Substitutions in an antibody Fv directed at a Rhodanobacteraceae tautomerase

The binder, an antibody Fv, covers a compact surface on a tautomerase from Rhodanobacteraceae: two helical segments, the loop between them and the nearby N terminus. Acidic side chains and an arginine lie there among small hydrophobic patches. All structures and binding effects described here are computational predictions, and none was measured.

Target sequence: MPIISVQMLSGRTPAQKSSFIKQVADIAVQTLEVPERAVTIVLTEISADDWGVGGRTMAEIRATSPEPTSA

Starting Fv: VH: QVQLQQPGAELVQPGTSVRLSCKASGYTFTTRWLHWVKQRPGQGLEWIGEIFPKSGKTNYNEKFKTKATLTVDKSSSTAYMQLSSLTSEDSAVYYCTRDKRLSSSDDYWGQGTLVTVSA VL: DIQMTQSPASLSASVGETVTITCRASGNIGNRLAWYQQKQGKSPQLLVYNADILADGVPSRFSGSESGTQYSLKINSLQPEDFGSYYCQHLGFTTITFGSGTKLELK

Predicted complex (target, then binder):
């Protein structure tokens, strides 16, 4: 029975997360040949303040980027 | 439109075998597990097992492991259940149903086949 | 193996009454429980999934709830079309188990 854990930066909509979960579950069913009820998917949203890359937070990296984009 | 078509009735003799069919249409047959469920007259529902049509992989309720054999024919999009060594305890309606998403949108059942094992 | 003990086995009620049907699991099953309605001569139809979420198109007078290992289906303001049989279903990781059923008869 697979458990699929995904860590991601926060900012996705509930609809995006729901669609992702449904599609990843479908892949597990088709490739691992398990019933959908046997697939657990856990999404962990992480603030840019809590996501470090190369000794800096993602919030710090974004603040120094020229012309930051929304979302 | 998703449909699971089952014949309405089968009259069979004790000690013989029967093969029940469930013809699927309206979706890609190989991508979803199919379940079989037994209901004796005036009684409740019992899960028999499930099959994944792409590979033929099965999971059975232990109670039915020697009674039922699940197979598929991918070319005709048809699932089968063979019941062996029939007794009066096997007289029931047998449903096929497609594996559900845990969302509310997936709830498709066949109409059921009434199997009557004559005395 | 998880057993589902459903009660009552049968129940009579009048239109407009509130009824409750229960299933008790023999162990911890979390929210892996569904409720089905079956009208005489018809296939079962999903009412509730994940213990307390109504399936699409199910009237809001139906509700599911859980307390420990006890699961309840409540029908408020019973209507004539609500008669029939009701089953809980445990969606185990390996196996699926139905409760024994409740026949709901209108007076």
């Amino acid at each position: 029975m697979p458990i699929i854990s995904v860590q991601m930066l926060s900012g996705r909509t509930p609809a995006q997360k729901s669609s992702f979960i449904k599609q990843v579950a479908d892949i597990a069913v088709q490739t691992l040949e398990v019933p959908e009820r046997a697939v657990t998917i856990v999404l962990t949203e992480i603030s840019a303040d809590d996501w470090g890359v190369g000794g800096r937070t993602m919030a710090e990296i974004r603040a120094t980027s020229p012309e930051p984009t929304s979302a | 439109q998703v449909q699971l078509q089952q014949p309405g009735a089968e009259l069979v003799q004790p000690g013989t075998s029967v093969r029940l069919s469930c013809k699927a249409s309206g979706y890609t047959f190989t991508t979803r597990w199919l379940h079989w469920v037994k209901q004796r007259p005036g009684q409740g529902l019992e899960w028999i097992g499930e099959i994944f049509p792409k590979s033929g992989k099965t999971n059975y309720n232990e109670k039915f492991k020697t009674k039922a054999t699940l197979t598929v024919d991918k070319s005709s999009s048809t699932a089968y259940m063979q019941l062996s060594s029939l007794t009066s305890e096997d007289s029931a309606v047998y449903y096929c149903t497609r594996d559900k998403r845990l969302s509310s949108s997936d709830d498709y059942w066949g109409q059921g086949t009434l199997v009557t094992v004559s005395a | 193996d998880i057993q589902m003990t459903q009660s009552p086995a049968s129940l009579s009620a009048s239109v407009g009454e509130t009824v409750t049907i229960t299933c008790r699991a023999s162990g911890n099953i979390g929210n892996r429980l569904a409720w089905y309605q079956q009208k005489q001569g018809k296939s079962p139809q999903l009412l509730v999934y994940n213990a307390d979420i109504l399936a699409d198109g199910v009237p809001s007078r139906f509700s599911g709830s859980e307390s420990g290992t006890q699961y309840s289906l409540k029908i408020n303001s019973l209507q004539p079309e609500d008669f029939g049989s009701y089953y809980c279903q445990h969606l185990g990781f390996t196996t699926i188990t139905f409760g024994s059923g409740t026949k709901l008869e209108l007076k």

The prefixes H: and L: mark the binder's heavy and light chains, and unprefixed residues belong to the target. Numbering runs sequentially along each chain and follows no antibody scheme. At the start, the heavy chain covers the stretch from Asp26 to Arg37, while the light chain meets Arg37 and Met1. Each trial is made from and compared with the parent sequence, the best design so far, and substitutions carry forward only where stated.

Trial 1. H:Ser55 to Thr, L:Arg32 to Pro and L:Gly92 to Ala alter a serine hydrogen-bonded to Glu33 and two residues hydrogen-bonded to Arg37. Computed binding goes down sharply, and the complex cannot be modelled reliably. Proline cannot supply the arginine's hydrogen bond and may distort CDR-L1, although its share of the loss is unknown.

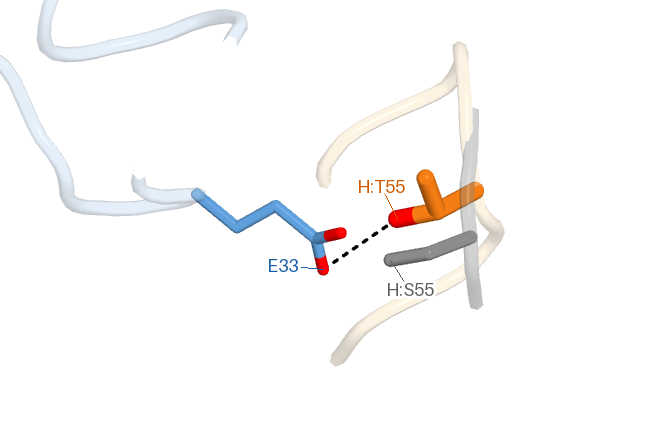
H:Ser55 to Thr is shown beside Glu33, with the old side chain in gray, the new one in orange and the target in blue. Dashes in these pictures mark polar contacts in a single prediction; a bond that most other predictions lack is treated as absent in the text.

Trial 2. H:Thr31 to Ile, H:Lys54 to Val and L:Leu91 to Val are combined. The lysine hydrogen-bonds to the Gln30 backbone, while the threonine grazes Val29 and Gln30 and the leucine grazes Arg37. Computed binding goes down. H:Ile31 now rests against Gln30, L:Val91 against Arg37 and L:Phe93 against Ala38, but H:Val54 has no stable contact. The added packing may not repay the lost hydrogen bond.

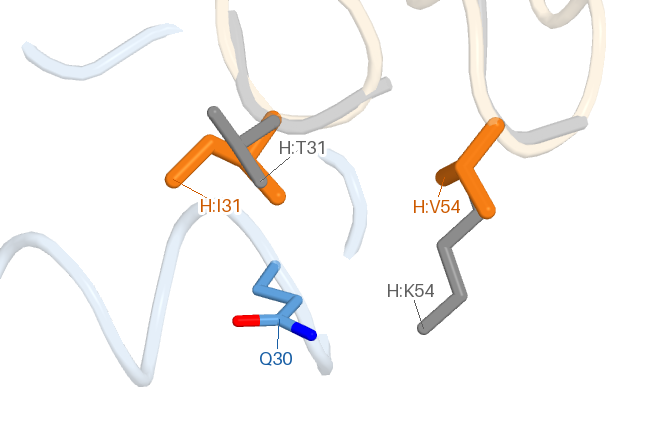
H:Thr31 to Ile and H:Lys54 to Val are shown with Gln30.

Trial 3. H:Phe52 to Ile replaces a ring lying against Val29 and Glu33, and L:Gly92 to Trp enlarges a residue whose backbone bonds to Arg37. The pair sends computed binding down. No dependable structure emerges, so lost aromatic packing and crowding near Arg37 remain only possible causes.

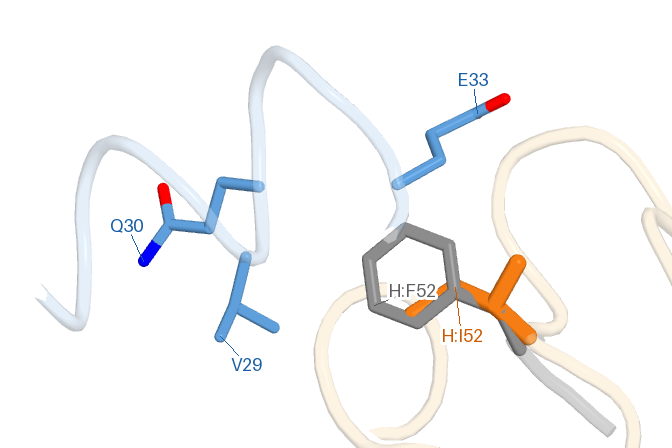
H:Phe52 to Ile is shown with Val29, Gln30 and Glu33.

Trial 4. The substitutions are H:Ser55 to Phe, H:Asn59 to Thr and H:Lys100 to Glu. The serine bonds to Glu33, and the others lightly touch Pro35 and Glu36, respectively. Computed binding goes down, with the binder's placement uncertain. Removing the hydroxyl and adding negative charge near Glu36 could both contribute.

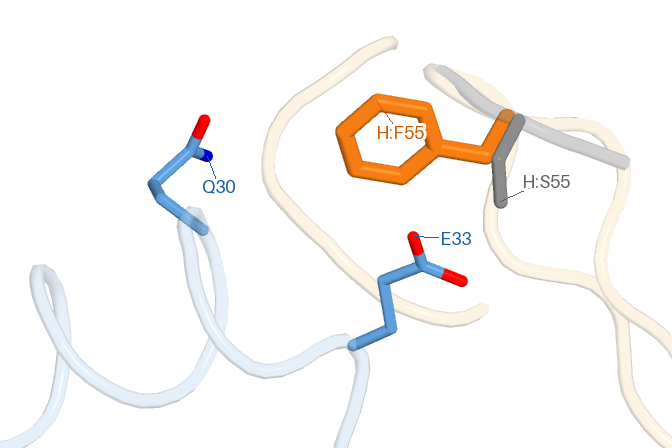
H:Ser55 to Phe is shown with Gln30 and Glu33.

Trial 5. H:Phe52 to Ile, at the contact with Val29 and Glu33, is paired with H:Asn59 to Trp, at the edge of Pro35. Computed binding goes far down, and no trustworthy arrangement is found. The fall is larger than in trial 3, which suggests that tryptophan fits poorly at H:59, at least alongside H:Ile52.

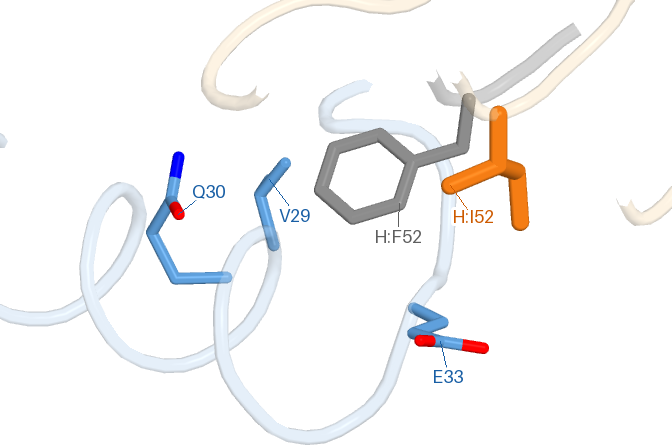
H:Phe52 to Ile appears beside Val29, Gln30 and Glu33.

Trial 6. H:Lys57 to Pro and H:Thr58 to Ala change neighbours in CDR-H2. The lysine bonds to the Glu33 backbone, whereas the threonine has no lasting contact. Computed binding goes up, and both substitutions enter the parent sequence. H:Pro57 and H:Lys54 now pack against Glu33, and new backbone hydrogen bonds join H:Ser55 to Glu33 and H:Thr31 to Gln30. H:Ala58 remains off the interface. Proline restricts backbone motion and may hold the loop in a shape that suits Glu33, but its effect is not separated from the alanine's.

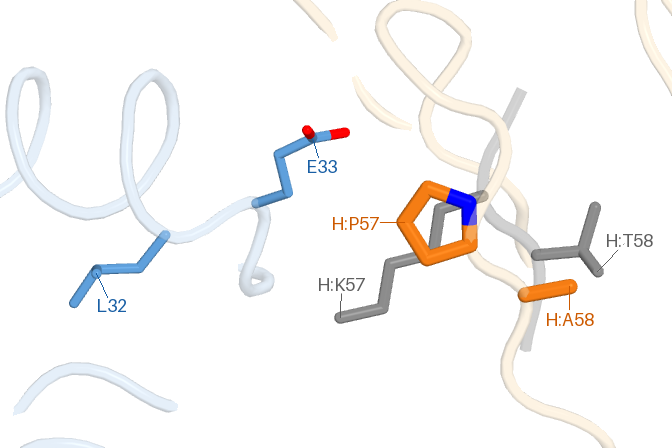
H:Lys57 to Pro and H:Thr58 to Ala are shown with Leu32 and Glu33.

Trial 7. H:Asp99 to Glu, H:Arg101 to Tyr and L:Phe93 to Pro involve both CDR3 loops. In the parent sequence, the aspartate only brushes Arg37, the arginine forms salt bridges with Asp26 and Glu36, and the phenylalanine lies against Met1. Together they move computed binding up, and all three are kept. The longer H:Glu99 reaches a hydrogen bond with the Glu36 backbone, H:Tyr101 bonds to Asp26 while packing against Glu36, and L:Pro93 retains the Met1 contact. Tyrosine may suit this site by offering both a hydroxyl for one acid and a flat ring for the other's carbon chain, though the gain belongs to the set.

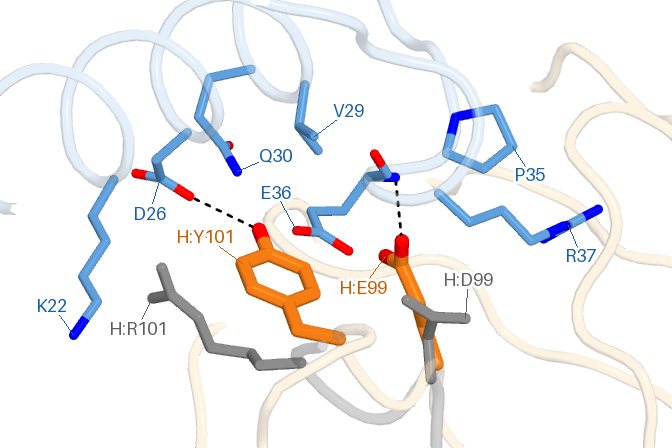
H:Arg101 to Tyr and H:Asp99 to Glu are shown with target residues including Asp26, Glu36 and Arg37.

Trial 8. H:Tyr101 to Ala, H:Leu102 to Phe and L:Gly92 to Asn are made together. The tyrosine engages Asp26 and Glu36, the leucine makes a backbone bond to Glu36 and leans on Arg37, and the glycine bonds to Arg37. Computed binding goes down. Both new heavy-chain residues merely skim Glu36. L:Asn92 keeps its bond and L:Pro93 gains contact with Ala38, but L:Thr94 loses its bond to Arg37. A loosened CDR-H3 is a likely cause.

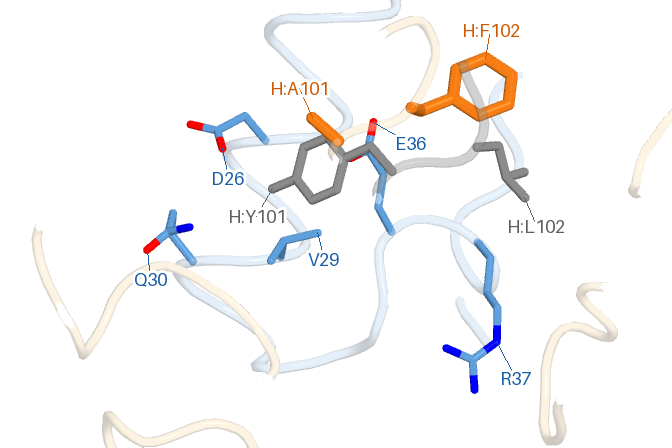
H:Leu102 to Phe and H:Tyr101 to Ala are shown with Asp26, Glu36 and Arg37.

Trial 9. H:His35 to Phe, H:Pro57 to Arg and H:Tyr101 to Gln affect, in order, a marginal contact with Arg37, packing against Glu33, and the contacts with Asp26 and Glu36. Computed binding goes down steeply. H:Phe35 remains marginal, and H:Gln101 meets Glu36 without bonding to Asp26. H:Arg57 only grazes Leu32 and Glu33, and the Glu33 contacts that H:Lys54 and H:Ser55 gained in trial 6 disappear. Loop shape may matter more here than a complementary charge.

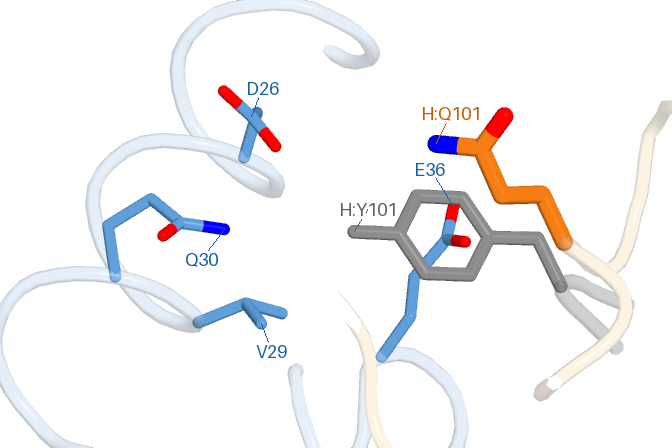
H:Tyr101 to Gln is shown with Asp26, Val29, Gln30 and Glu36.

Trial 10. The set is H:Phe52 to Tyr, H:Tyr101 to Phe and L:Ile96 to Thr. H:Phe52 covers Val29, Gln30 and Glu33, H:Tyr101 spans Asp26 and Glu36, and L:Ile96 rests against Arg37. Computed binding moves down. H:Phe101 still packs against Glu36 but has no hydroxyl for Asp26, and L:Thr96 scarcely reaches Arg37. H:Tyr52 and H:Thr31 both lose their hold on Gln30. Any of these losses could be responsible.

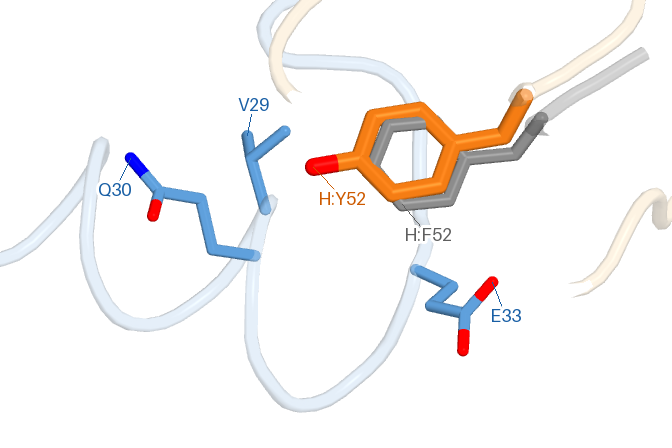
H:Phe52 to Tyr is shown with Val29, Gln30 and Glu33.

Trial 11. H:Arg32 to Tyr, H:Leu34 to Met and H:Lys100 to Arg replace residues with no persistent target contact. Computed binding goes up, making this variant the parent sequence. The new residues make no steady contact either, so the contacts do not explain the gain. Indirect support of CDR-H1 and CDR-H3 is one possibility.

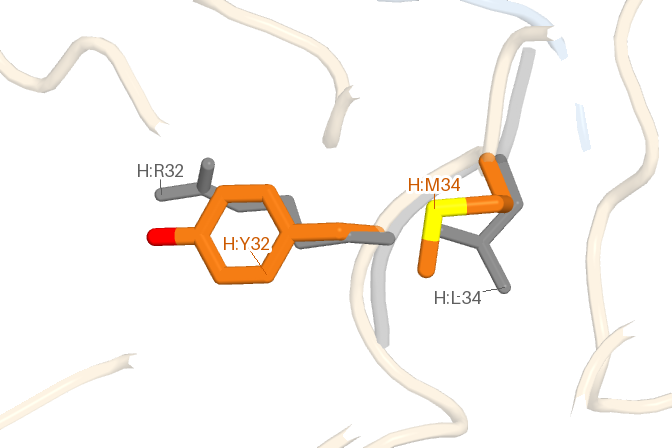
H:Arg32 to Tyr and H:Leu34 to Met are shown, with no target residue near enough to draw.

Trial 12. H:Glu99 to Asp and L:Pro93 to Phe restore starting residues at sites touching the Glu36 backbone and Met1, respectively. Computed binding is essentially unchanged, and the parent sequence stays. H:Asp99 only brushes Glu36 and Arg37, while L:Phe93 packs against Met1 and Ala38. This points to H:Tyr101 as the main contributor in trial 7, although the two reversions could offset each other.

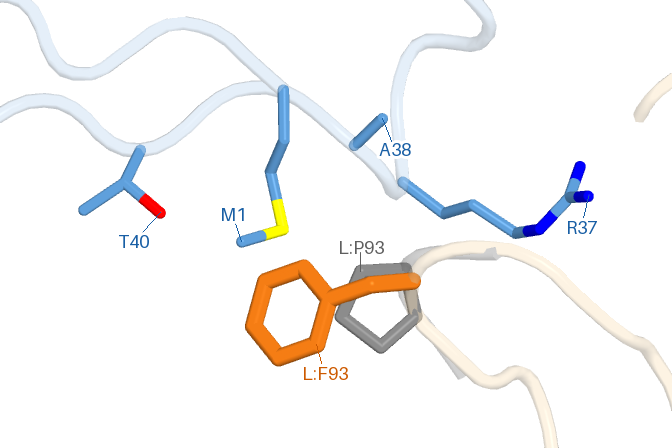
L:Pro93 to Phe is shown with Met1, Arg37, Ala38 and Thr40.

Trial 13. H:Asn59 to Ser, H:Leu102 to Val and L:Ile96 to Tyr are combined. The asparagine grazes Pro35, both hydrophobic residues flank Arg37, and the leucine backbone bonds to Glu36. Computed binding goes down. H:Val102 and L:Tyr96 preserve their sites' contacts, while H:Ser59 has no steady one. H:Glu99 trades its Glu36 bond for packing against Pro35 and a salt bridge with Arg37, a backbone bond to Arg37 shifts from L:Thr94 to L:Thr95, and H:Phe52 leaves Gln30. Reshaping the pocket around Arg37 apparently costs more than the salt bridge returns.

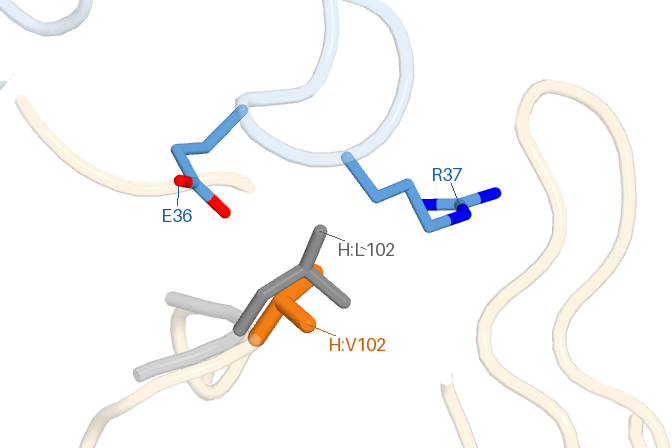
H:Leu102 to Val is shown with Glu36 and Arg37.

Trial 14. H:Pro57 to Ile, L:Leu91 to Thr and L:Gly92 to Thr change the proline resting against Glu33, a leucine skimming Arg37 and the glycine bonded to it. Computed binding goes down by a wide margin. Both threonines engage Arg37, but H:Ile57 hardly meets Glu33. H:Glu99 and H:Tyr101 lose their Glu36 contacts, and H:Phe52 leaves Val29. H:Tyr101 instead packs against Asp26, and H:Leu102 reaches Lys22 and Ala25, suggesting that the heavy chain slips into a poorer position.

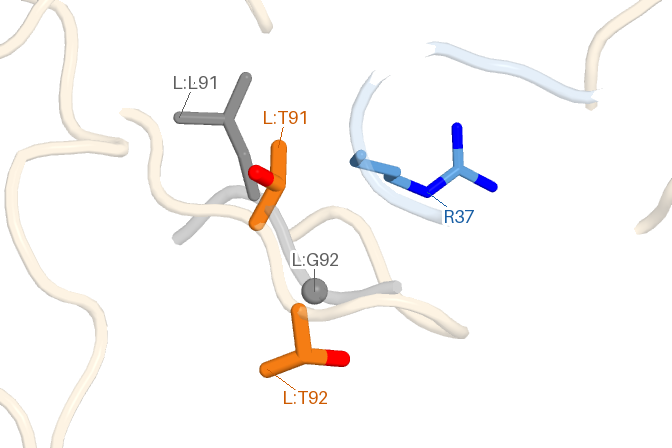
L:Gly92 to Thr and L:Leu91 to Thr are shown with Arg37.

Trial 15. H:Thr31 to Tyr, H:Ser55 to Lys and H:Tyr101 to Arg replace hydrogen-bond partners of Gln30, Glu33 and Asp26, respectively. The combination takes computed binding down. H:Tyr31 keeps the Gln30 contacts, and H:Arg101 forms a salt bridge with Asp26 while packing against Glu36. H:Lys55 lies against Glu33 and retains the backbone bond, but the serine's side-chain bond is gone. That loss, or removal of the ring at H:101, may explain the decline.

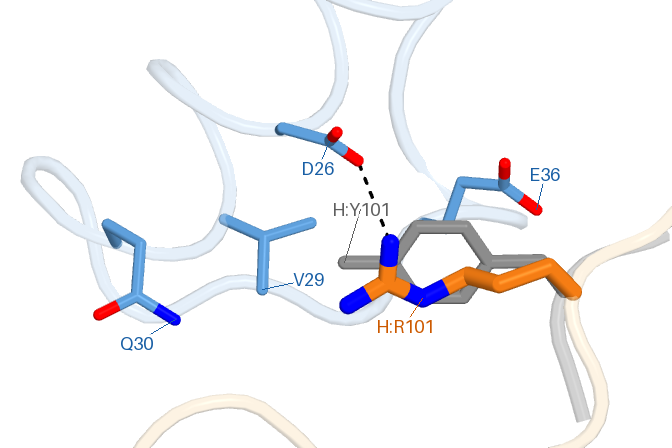
H:Tyr101 to Arg is shown with Asp26, Val29, Gln30 and Glu36.

Trial 16. H:Lys54 to Arg accompanies H:Tyr101 to Arg. The lysine bonds to the Gln30 backbone and lies along Glu33, while the tyrosine contacts Asp26 and Glu36. Computed binding goes down. H:Arg54 keeps the bond but moves its packing to Gln30, and H:Arg101 again pairs with Asp26 and rests against Glu36. The substitution shared with trial 15 is a plausible cause.

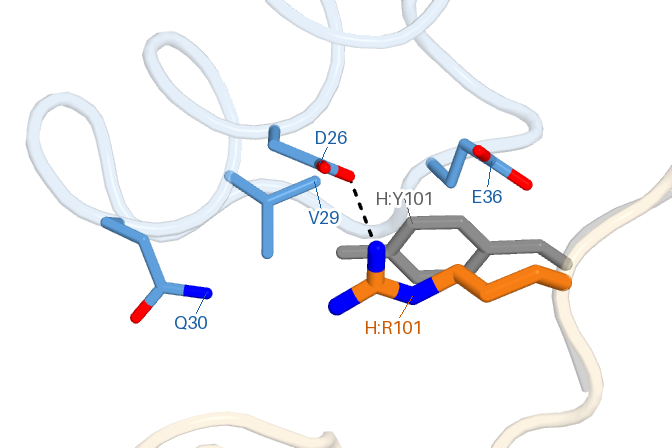
H:Tyr101 to Arg appears beside Asp26, Val29, Gln30 and Glu36.

Trial 17. H:Thr30 to Asn, at a faint contact with Gln30, joins H:Tyr101 to Arg at the Asp26 and Glu36 site. Once more, computed binding goes down. H:Asn30 stays peripheral, H:Arg101 repeats its contacts, and H:Leu102 adds packing against Glu36. Because so little changes at H:30, the result suggests that tyrosine suits H:101 better than arginine, perhaps because a charged group is costlier to remove from water.

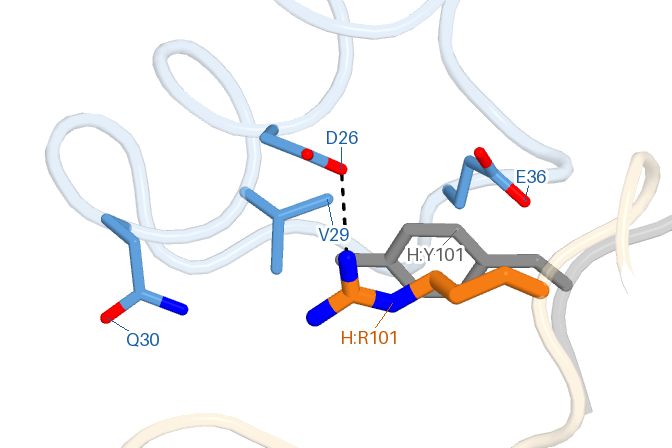
H:Tyr101 to Arg is drawn among Asp26, Val29, Gln30 and Glu36.

Trial 18. H:Trp33 to Ile is paired with L:Thr94 to Ile. The tryptophan lies across Glu33, Val34 and Pro35 and hydrogen-bonds to the Val34 backbone, while the threonine backbone bonds to Arg37. Computed binding goes down markedly. L:Ile94 keeps its bond, but H:Ile33 touches only Pro35, and H:Phe52 exchanges Gln30 for Val34. Loss of the indole, which provides both a broad surface and a hydrogen-bond donor, is the likelier cause.

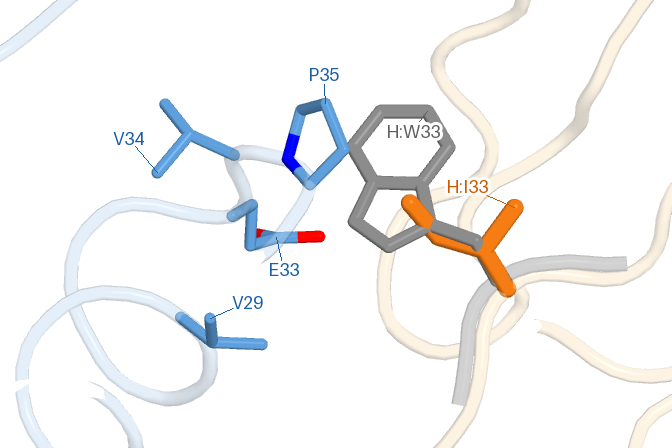
H:Trp33 to Ile is shown with Val29, Glu33, Val34 and Pro35.

The best design overall is the parent sequence established in trial 11, which carries the substitutions of trials 6, 7 and 11. Its computed binding is far above that of the starting Fv, and its interface is predicted with moderate confidence.

Final Fv: VH: QVQLQQPGAELVQPGTSVRLSCKASGYTFTTYWMHWVKQRPGQGLEWIGEIFPKSGPANYNEKFKTKATLTVDKSSSTAYMQLSSLTSEDSAVYYCTRERYLSSSDDYWGQGTLVTVSA VL: DIQMTQSPASLSASVGETVTITCRASGNIGNRLAWYQQKQGKSPQLLVYNADILADGVPSRFSGSESGTQYSLKINSLQPEDFGSYYCQHLGPTTITFGSGTKLELK

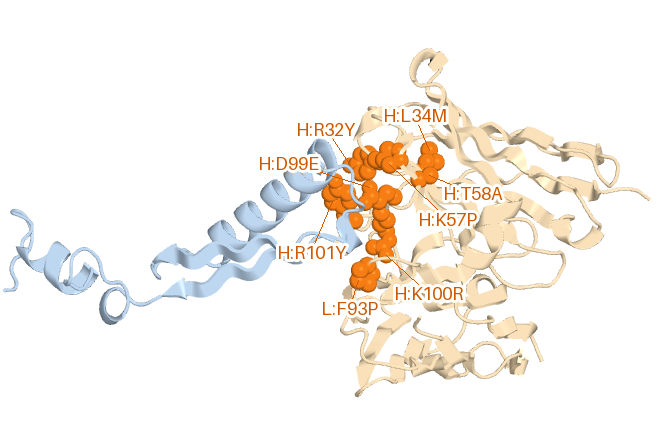
The whole final complex is shown with the target in pale blue, the binder in pale orange and side chains that differ from the start as orange spheres.

Because substitutions are always tested in groups, preferences at single positions are inferences. The predictions favor aromatic residues across the stretch from Asp26 to Glu36: tryptophan at H:33 over the target loop, phenylalanine at H:52 against Val29, Gln30 and Glu33, and tyrosine at H:101, bonding to Asp26 and packing against Glu36. Around Gln30 and Glu33, they favor lysine at H:54, a small hydroxyl side chain at H:55, and proline at H:57 together with alanine at H:58.

For Arg37, the favored pocket combines an acid, H:Glu50, with aliphatic walls from H:Leu102 and L:Ile96 and hydrogen bonds from L:Arg32 and the backbones of L:Gly92 and L:Thr94. H:99 and L:93 appear more tolerant, since glutamate with proline performs about as well as aspartate with phenylalanine. The predictions disfavor combinations that remove the key aromatic rings, replace L:Gly92, reshape the walls around Arg37, or exchange well-fitted neutral residues for positive ones opposite the target's acids.